Designing a minibinder against a bacterial glutaredoxin family protein

A protein surface that mixes aromatic rings with acidic and polar groups poses an awkward chemical problem. Covering the rings sheds water favorably, but covering the polar groups costs energy unless they find new partners. A binder has to manage both at once. The surface here belongs to a glutaredoxin family protein from a Gammaproteobacteria bacterium, and the binder is an 89-residue helical miniprotein.

The target sequence: MTGRPERVVLTLYYREGCHLCQDMLQALRGLQSYPQLDIRPVDIDRDPVLRRRWDEWVPVLCSAAGEEICHHFLDPQALARHLAGRPPAG

The starting binder: NSVMERILRAFEARLARKGGRYSADEKRMARLLEFYFMAEAHLERIERNYDGADEETKRQLEEQRAIYERMRAYFEGKILELWEKIEAQ

Folding the sequences together gives this model.
């Protein structure tokens, strides 16, 4: 990992047929300011635990540590603050 | 936007009179208003900070502004539609 550009993994919890989910993913992919982002979509309907946890909240953008950055709509300031001043792991 | 502010005040008064068990439409309205005014606040922040920013920051603020403007317009439309429904109840 040390010889590669610094990549930031974010999880996008989503559901098939969800227009807001499609909108958030499209907005994330359209960002020009953050080429380091690696967006990993996760379908909540494939895991009953995730479905129960996120059913009313999708789409949810989370950090690798599981902290919610935003839900329902991309909040670009919340994303920018997360990336600029990432909290300690925990 | 004075229309959204009037709707917010009228909605808050409605909830205060009910004192508790909010309908699904009322719960959705509260969330729409929260997102609308959050987007509005960010657009005001961007406006305040734009002229003094360096060129890289200006480009980031322009990208943020486009997203918050779309968000604000989306929620305004949904709020107007839902408020009409709530008032008819």
């Amino acid at each position: 990992m040390t010889g590669r550009p610094e990549r930031v993994v974010l999880t996008l919890y989503y559901r098939e047929g969800c227009h807001l989910c499609q909108d958030m993913l499209q907005a994330l992919r359209g960002l020009q300011s953050y080429p380091q982002l690696d967006i990993r979509p996760v379908d909540i309907d494939r895991d009953p635990v995730l479905r129960r946890r996120w059913d009313e909240w999708v789409p949810v953008l989370c950090s690798a540590a599981g902290e919610e950055i935003c839900h329902h709509f991309l909040d670009p300031q919340a994303l920018a603050r997360h990336l600029a001043g990432r909290p300690p792991a925990g | 936007n004075s229309v959204m502010e009037r709707i917010l005040r009228a909605f808050e008064a409605r909830l205060a009179r009910k004192g508790g068990r909010y309908s699904a439409d009322e719960k959705r309205m509260a969330r729409l208003l929260e997102f609308y005014f959050m987007a509005e606040a960010h657009l005001e922040r961007i406006e305040r900070n734009y002229d003094g920013a360096d060129e890289e920051t200006k480009r980031q603020l322009e990208e943020q502004r486009a997203i918050y403007e779309r968000m604000r317009a989306y929620f305004e439309g949904k709020i107007l539609e839902l408020w009409e429904k709530i008032e008819a109840q």

Every structure and every effect on binding described here is a computed prediction, and none is measured.

At the start, the binder touches the target mainly with its third helix. Its Met71, Tyr74 and Phe75 gather around the target's Phe73, while its Gln64, Ile67 and Tyr68 lie along the target's Leu74 to Gln77. Its Glu63 reaches the target's Leu31 to Ser33, and His42, on its second helix, meets the target's Gln77. Each variant is made from the baseline, meaning the best design so far, and compared with it.

Variant 1. Following E63R and I67V, the binder is predicted to bind far more weakly. In the baseline, its Glu63 hydrogen-bonds to the target's Ser33 and nearby backbone, and its Ile67 rests on the target's Leu74 and Pro76. Arginine reverses the charge at one site and valine trims the hydrophobic surface at the other. The variant has no reliable pose, and either change could be responsible.

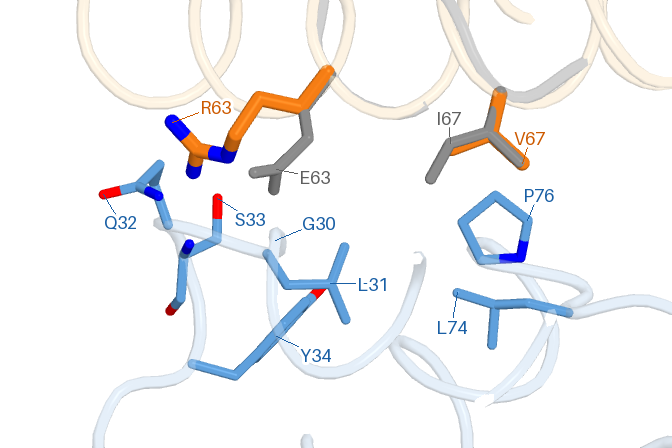
Binder mutations E63R and I67V near target Leu31 to Ser33, Leu74 and Pro76, with old side chains gray, new ones orange and target residues blue. The close-ups each come from a single predicted structure, whose polar contacts are dashed; the text counts only contacts that most of the models share.

Variant 2. Relative to the baseline, L32F with F35S is expected to bind far better. On the binder's second helix, Leu32 has no steady partner and Phe35 only grazes the target's His71. Now Phe32 lies against the target's Trp57, and Ser35 hydrogen-bonds to His71. The binder's Arg28 and Arg31 also form salt bridges with the target's Glu56 and Glu68, respectively, while its Glu63 lets go of the target. The gain plausibly comes from engaging the second helix, though neither mutation can take sole credit. Both are carried forward.

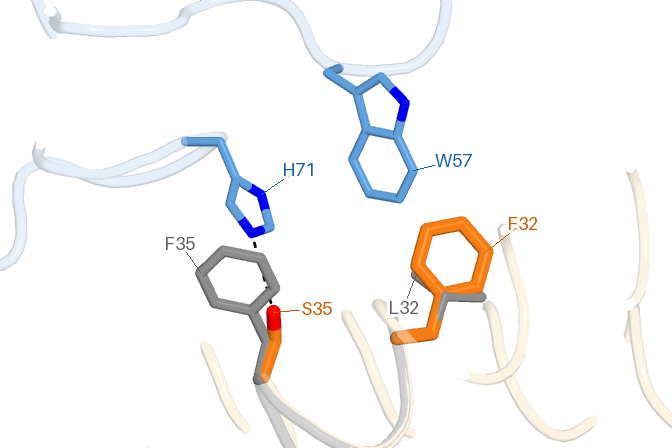
Binder mutations L32F and F35S with target Trp57 and His71.

Variant 3. Next is F75E, and the computed verdict is an equivalent binder. Phe75, on the third helix, covers the target's His71, His72 and Phe73. Glutamate trades that packing for a hydrogen bond to His72, and the binder's Phe32 picks up contact with the target's Glu56. The gains may offset the loss, which suggests that a ring is optional here. The baseline keeps Phe75.

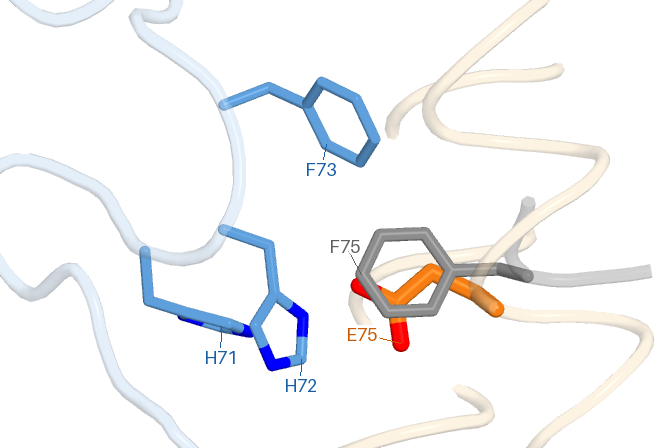
Binder mutation F75E beside target His71, His72 and Phe73.

Variant 4. With M38N and Y68A, predicted binding is far weaker. The binder's Met38 only brushes the target's Asp75, but its Tyr68 lies over Asp75 and Pro76 and hydrogen-bonds to Asp75 and the backbone of Gln77. Alanine has neither the ring nor the hydroxyl for that job, and no dependable pose emerges. Losing tyrosine is the likelier cause, although the pair is not separated.

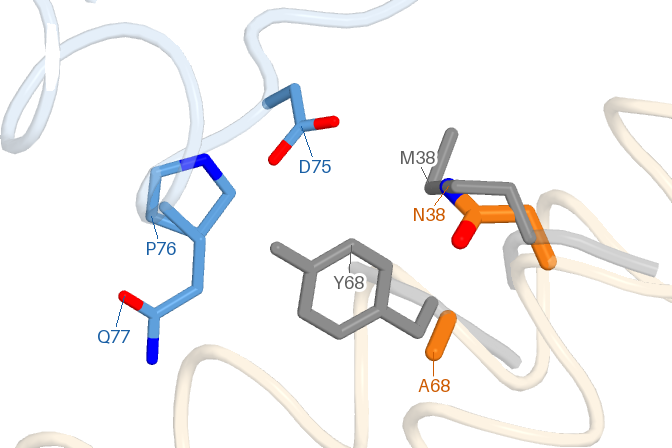
Binder mutations Y68A and M38N near target Asp75, Pro76 and Gln77.

Variant 5. Compared with the baseline, Y74F is predicted to bind better. Both rings at this third-helix position sit against the target's Leu20, His72 and Phe73, so the contacts alone do not explain the gain. The tyrosine hydroxyl makes no hydrogen bond to the target, and removing it may spare the cost of taking an unpaired polar group out of water. Phe74 joins the baseline.

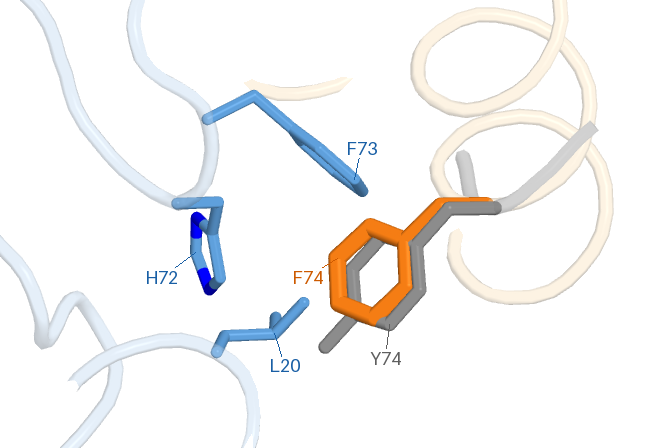
Binder mutation Y74F against target Leu20, His72 and Phe73.

Variant 6. For R28N with F74W, the prediction is an impaired binder. The binder's Arg28 lies along the target's Glu56 and Trp57, whereas the shorter, neutral asparagine reaches only Trp57. Trp74 keeps the same partners as Phe74. The loss could reflect a missing positive charge near Glu56, a poorer fit for the larger ring, or both.

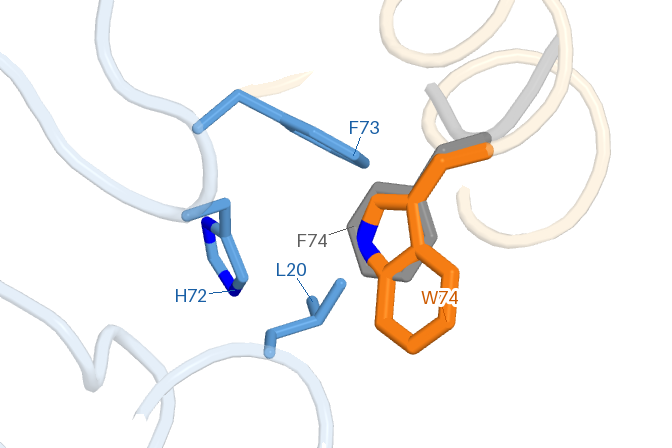
Binder mutation F74W with target Leu20, His72 and Phe73.

Variant 7. After E62R, the binder is expected to bind about as strongly as before. Position 62 is on the third helix, but neither glutamate nor arginine makes lasting contact with the target. Even a charge reversal seems to matter little without a partner nearby. The baseline is unchanged.

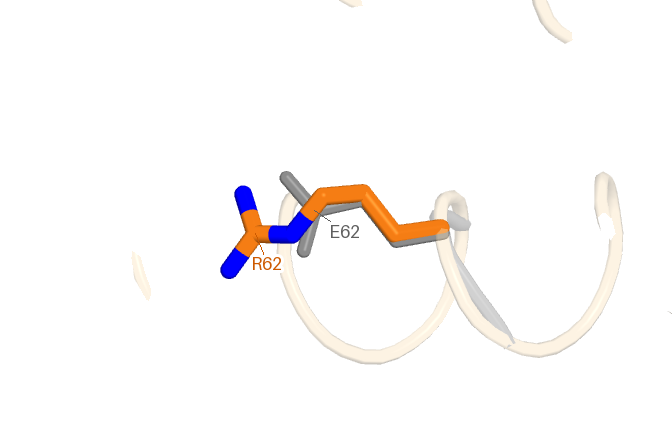
Binder mutation E62R, with no target residue close enough to draw.

Variant 8. Set against the baseline, Y68R with F74L is computed to bind far worse. Arginine might seem a natural partner for the target's Asp75, but it gives up the ring that Tyr68 spreads across Asp75, Pro76 and Gln77. Leucine likewise removes the flat face that Phe74 presents to the target's Leu20, His72 and Phe73. The placement of the binder becomes uncertain, and the blame cannot be divided.

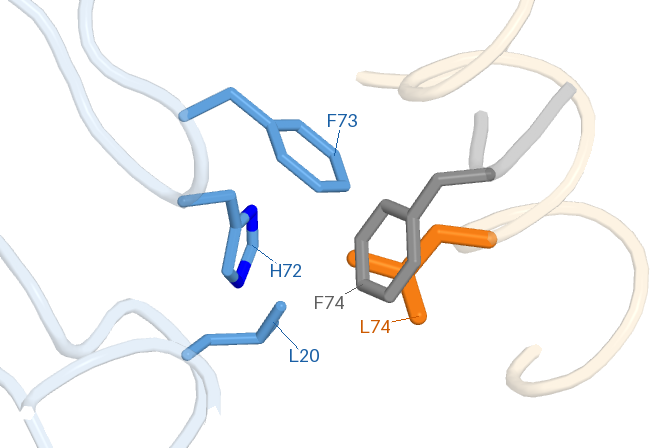
Binder mutation F74L near target Leu20, His72 and Phe73.

Variant 9. The pair Q64Y and F74I comes out as a severely impaired binder in the prediction. The binder's Gln64 touches the target's Pro76 and hydrogen-bonds to Gln77, a geometry that a long, rigid tyrosine may not reproduce. Isoleucine keeps binder position 74 hydrophobic but replaces its ring with a branched shape. With no trustworthy pose, both remain suspects.

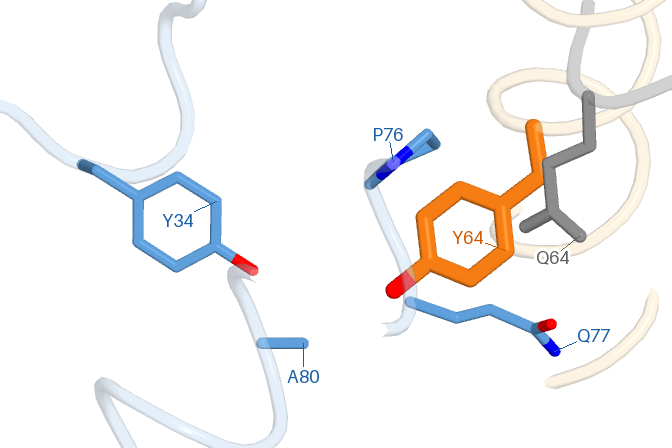
Binder mutation Q64Y near target Tyr34, Pro76, Gln77 and Ala80.

Variant 10. Following R28Y, modelled binding is far weaker. Tyrosine touches the target's Glu56 and Trp57 just as arginine does, so the contacts do not account for the drop. Charge is a reasonable guess, since tyrosine cannot complement the acidic Glu56. That would also fit the decline with asparagine at this position in variant 6.

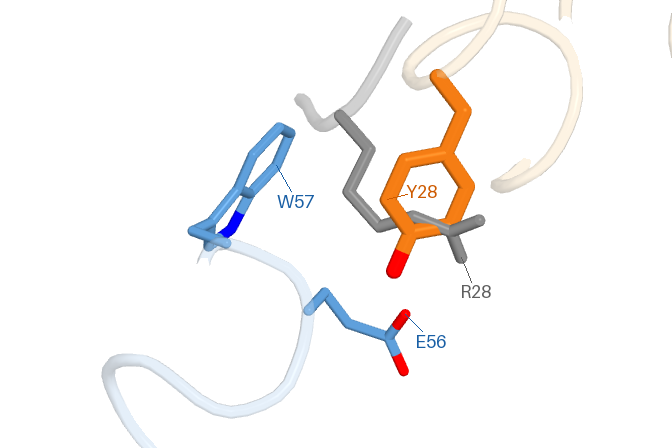
Binder mutation R28Y beside target Glu56 and Trp57.

Variant 11. Relative to the baseline, R45N with M71I is expected to bind far worse. On the second helix, Arg45 reaches the target's Gln77, and asparagine falls short. On the third, Ile71 still touches the target's Phe73, though a branched side chain may fit less comfortably than flexible methionine. The binder's His42 gains a hydrogen bond to Gln77, while its Arg28 slips off the target's Trp57. Either mutation could lie behind the decline.

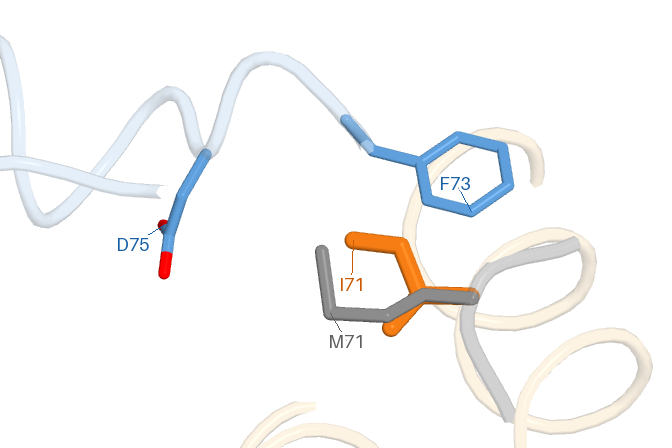
Binder mutation M71I near target Phe73 and Asp75.

Variant 12. For M38T with E87Q, the computed verdict is a comparable binder. The binder's Met38 now rests on the target's Asp75, which the smaller threonine only skims. Position 87, at the far end of the third helix, has no steady partner with either side chain. Methionine against a carboxylate is a poor chemical match, so there may be little to lose. The baseline stays as it is.

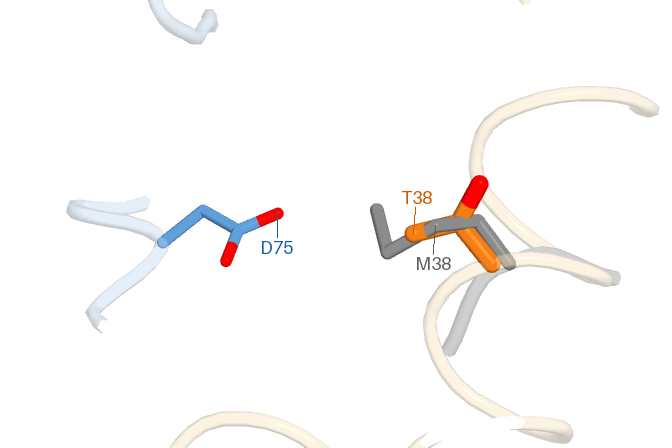
Binder mutation M38T next to target Asp75.

Variant 13. With F32H, the binder is predicted to hold the target more weakly. Histidine still meets the target's Trp57, but the hydrogen bond from the binder's Ser35 to the target's His71 disappears. A smaller, more polar ring may cover the tryptophan less well and seat the second helix differently. This single change supports a role for Phe32 in the gain of variant 2.

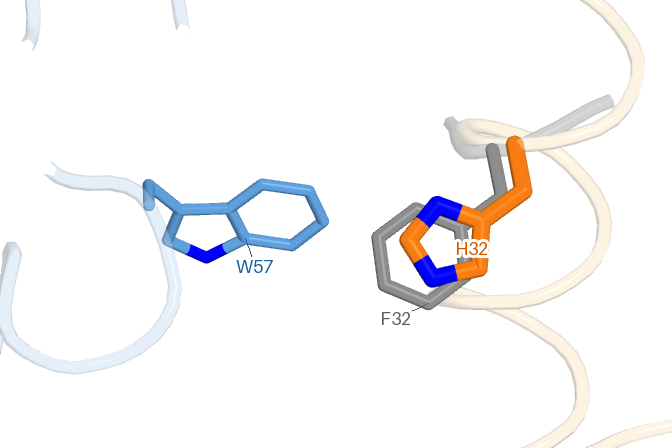
Binder mutation F32H against target Trp57.

Variant 14. Compared with the baseline, Q64E with M71F is predicted to bind far worse. Glutamate keeps the shape of the binder's Gln64 but cannot donate a hydrogen bond to the target's Gln77, and it adds negative charge near the target's Asp75. Phenylalanine puts a stiff ring where Met71 fits against the target's Phe73. No convincing pose results, so these explanations remain conjecture.

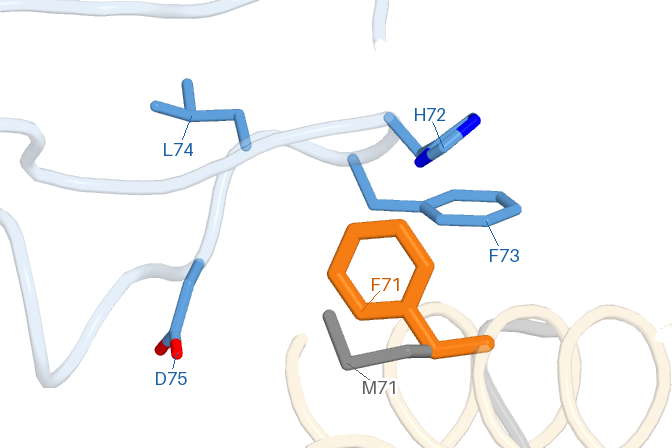
Binder mutation M71F near target His72, Phe73, Leu74 and Asp75.

Variant 15. Next comes I67Y, and the predicted verdict is a greatly impaired binder. Ile67, on the third helix, makes a compact hydrophobic contact with the target's Pro76. With tyrosine in its place, the binder has no well-defined position on the target. The long ring and its hydroxyl probably ask for more room than this spot offers.

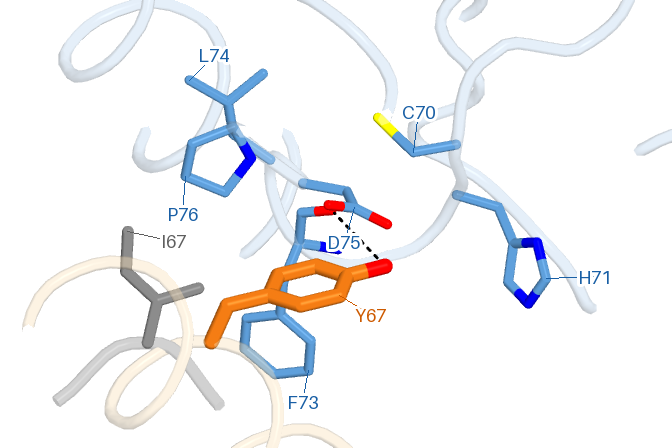
Binder mutation I67Y near target Phe73, Leu74, Asp75 and Pro76.

Variant 16. After R45K and F75W, binding is expected to be far weaker. Lysine keeps the charge of the binder's Arg45 but lacks the flat guanidinium group, which may help it lie against the target's Gln77. Tryptophan enlarges the ring facing the target's His71, His72 and Phe73. Since glutamate is tolerated there, crowding is a plausible problem, but the pose is too uncertain to tell and lysine may contribute.

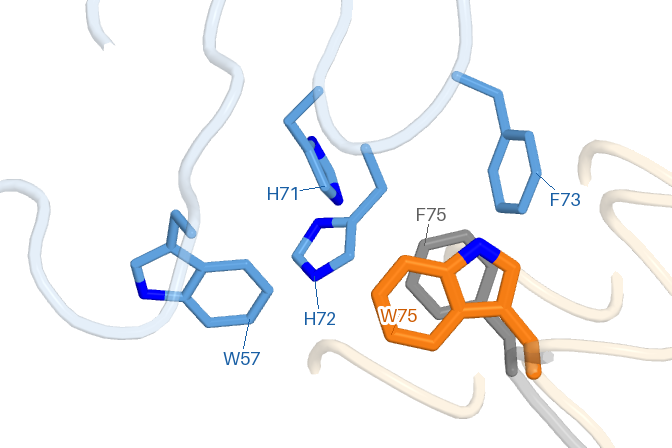
Binder mutation F75W near target Trp57, His71, His72 and Phe73.

Variant 17. Against the baseline, F32Q with R70E is computed to bind far worse. Glutamine removes the ring that the binder sets on the target's Trp57, echoing the polar substitution in variant 13. Arg70, on the third helix, has only slight contact with the target's Phe73, but glutamate there could be repelled by the target's Asp23. The variant finds no reliable pose, and the two effects cannot be told apart.

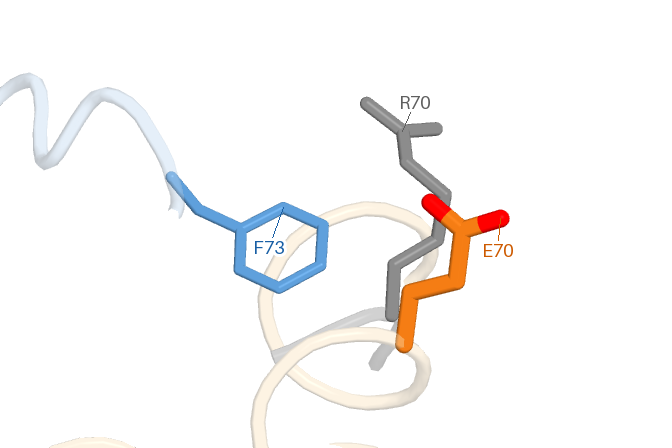
Binder mutation R70E beside target Phe73.

Variant 18. For F74Q, the computed verdict is a badly impaired binder. A flexible, polar amide replaces the ring that nestles against the target's Leu20, His72 and Phe73, and the binder no longer docks convincingly. This mutation comes alone, so it points directly to the importance of position 74, where a nonpolar aromatic face appears to suit the target best.

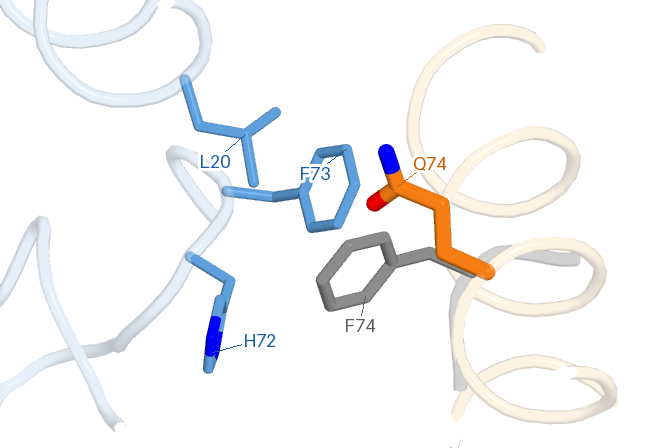
Binder mutation F74Q near target Leu20, His72 and Phe73.

Variant 19. Following A24R and M38T, the binder is predicted to bind more strongly. Ala24, on the second helix, has no steady partner, whereas arginine reaches the target's Glu56 and forms a salt bridge. Thr38 again only skims the target's Asp75, and the binder's Arg28 loses touch with the target's Trp57. M38T makes little difference in variant 12, so the new salt bridge is the likelier source of the gain, though A24R is never tested alone. Both mutations are kept.

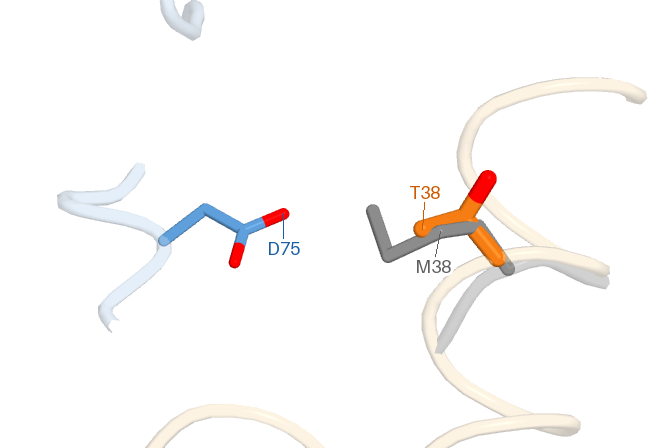
Binder mutation M38T with target Asp75.

Variant 19 is the best design overall, carrying A24R, L32F, F35S, M38T and Y74F. Its modelled interface is confident, and it is predicted to bind far better than the starting design.

The final binder: NSVMERILRAFEARLARKGGRYSRDEKRMARFLESYFTAEAHLERIERNYDGADEETKRQLEEQRAIYERMRAFFEGKILELWEKIEAQ

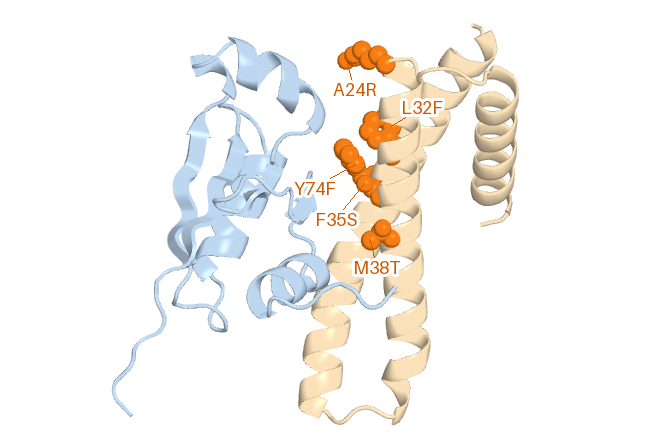
The whole final complex, with the target pale blue, the binder pale orange and the side chains that differ from the start shown as orange spheres.

The predictions favor a binder that engages this target with two helices. On the third helix, they favor phenylalanine at 74 against the target's Leu20, His72 and Phe73, and a compact hydrophobic isoleucine at 67 on the target's Pro76. Tyr68 and Gln64 supply packing and hydrogen bonds along the target's Asp75 to Gln77, and flexible Met71 fits against its Phe73, although the evidence for these three comes only from paired mutations. Position 75 accepts either phenylalanine or glutamate.

On the second helix, the predictions favor phenylalanine at 32 against the target's Trp57, a small polar serine at 35 for its His71, and His42 and Arg45 alongside its Gln77. Around the rim, they favor positive charges that reach the target's acids: Arg24 and Arg28 for Glu56, Arg31 for Glu68 and, on the third helix, Arg70 for Asp23.

The clearest things to avoid, according to the predictions, are polar replacements for the binder's Phe32 and Phe74, and tyrosine in place of its Ile67 or Arg28. The paired mutations add weaker warnings against removing the ring at 68, putting aliphatic side chains at 74, and using larger rings at 71, 74 or 75.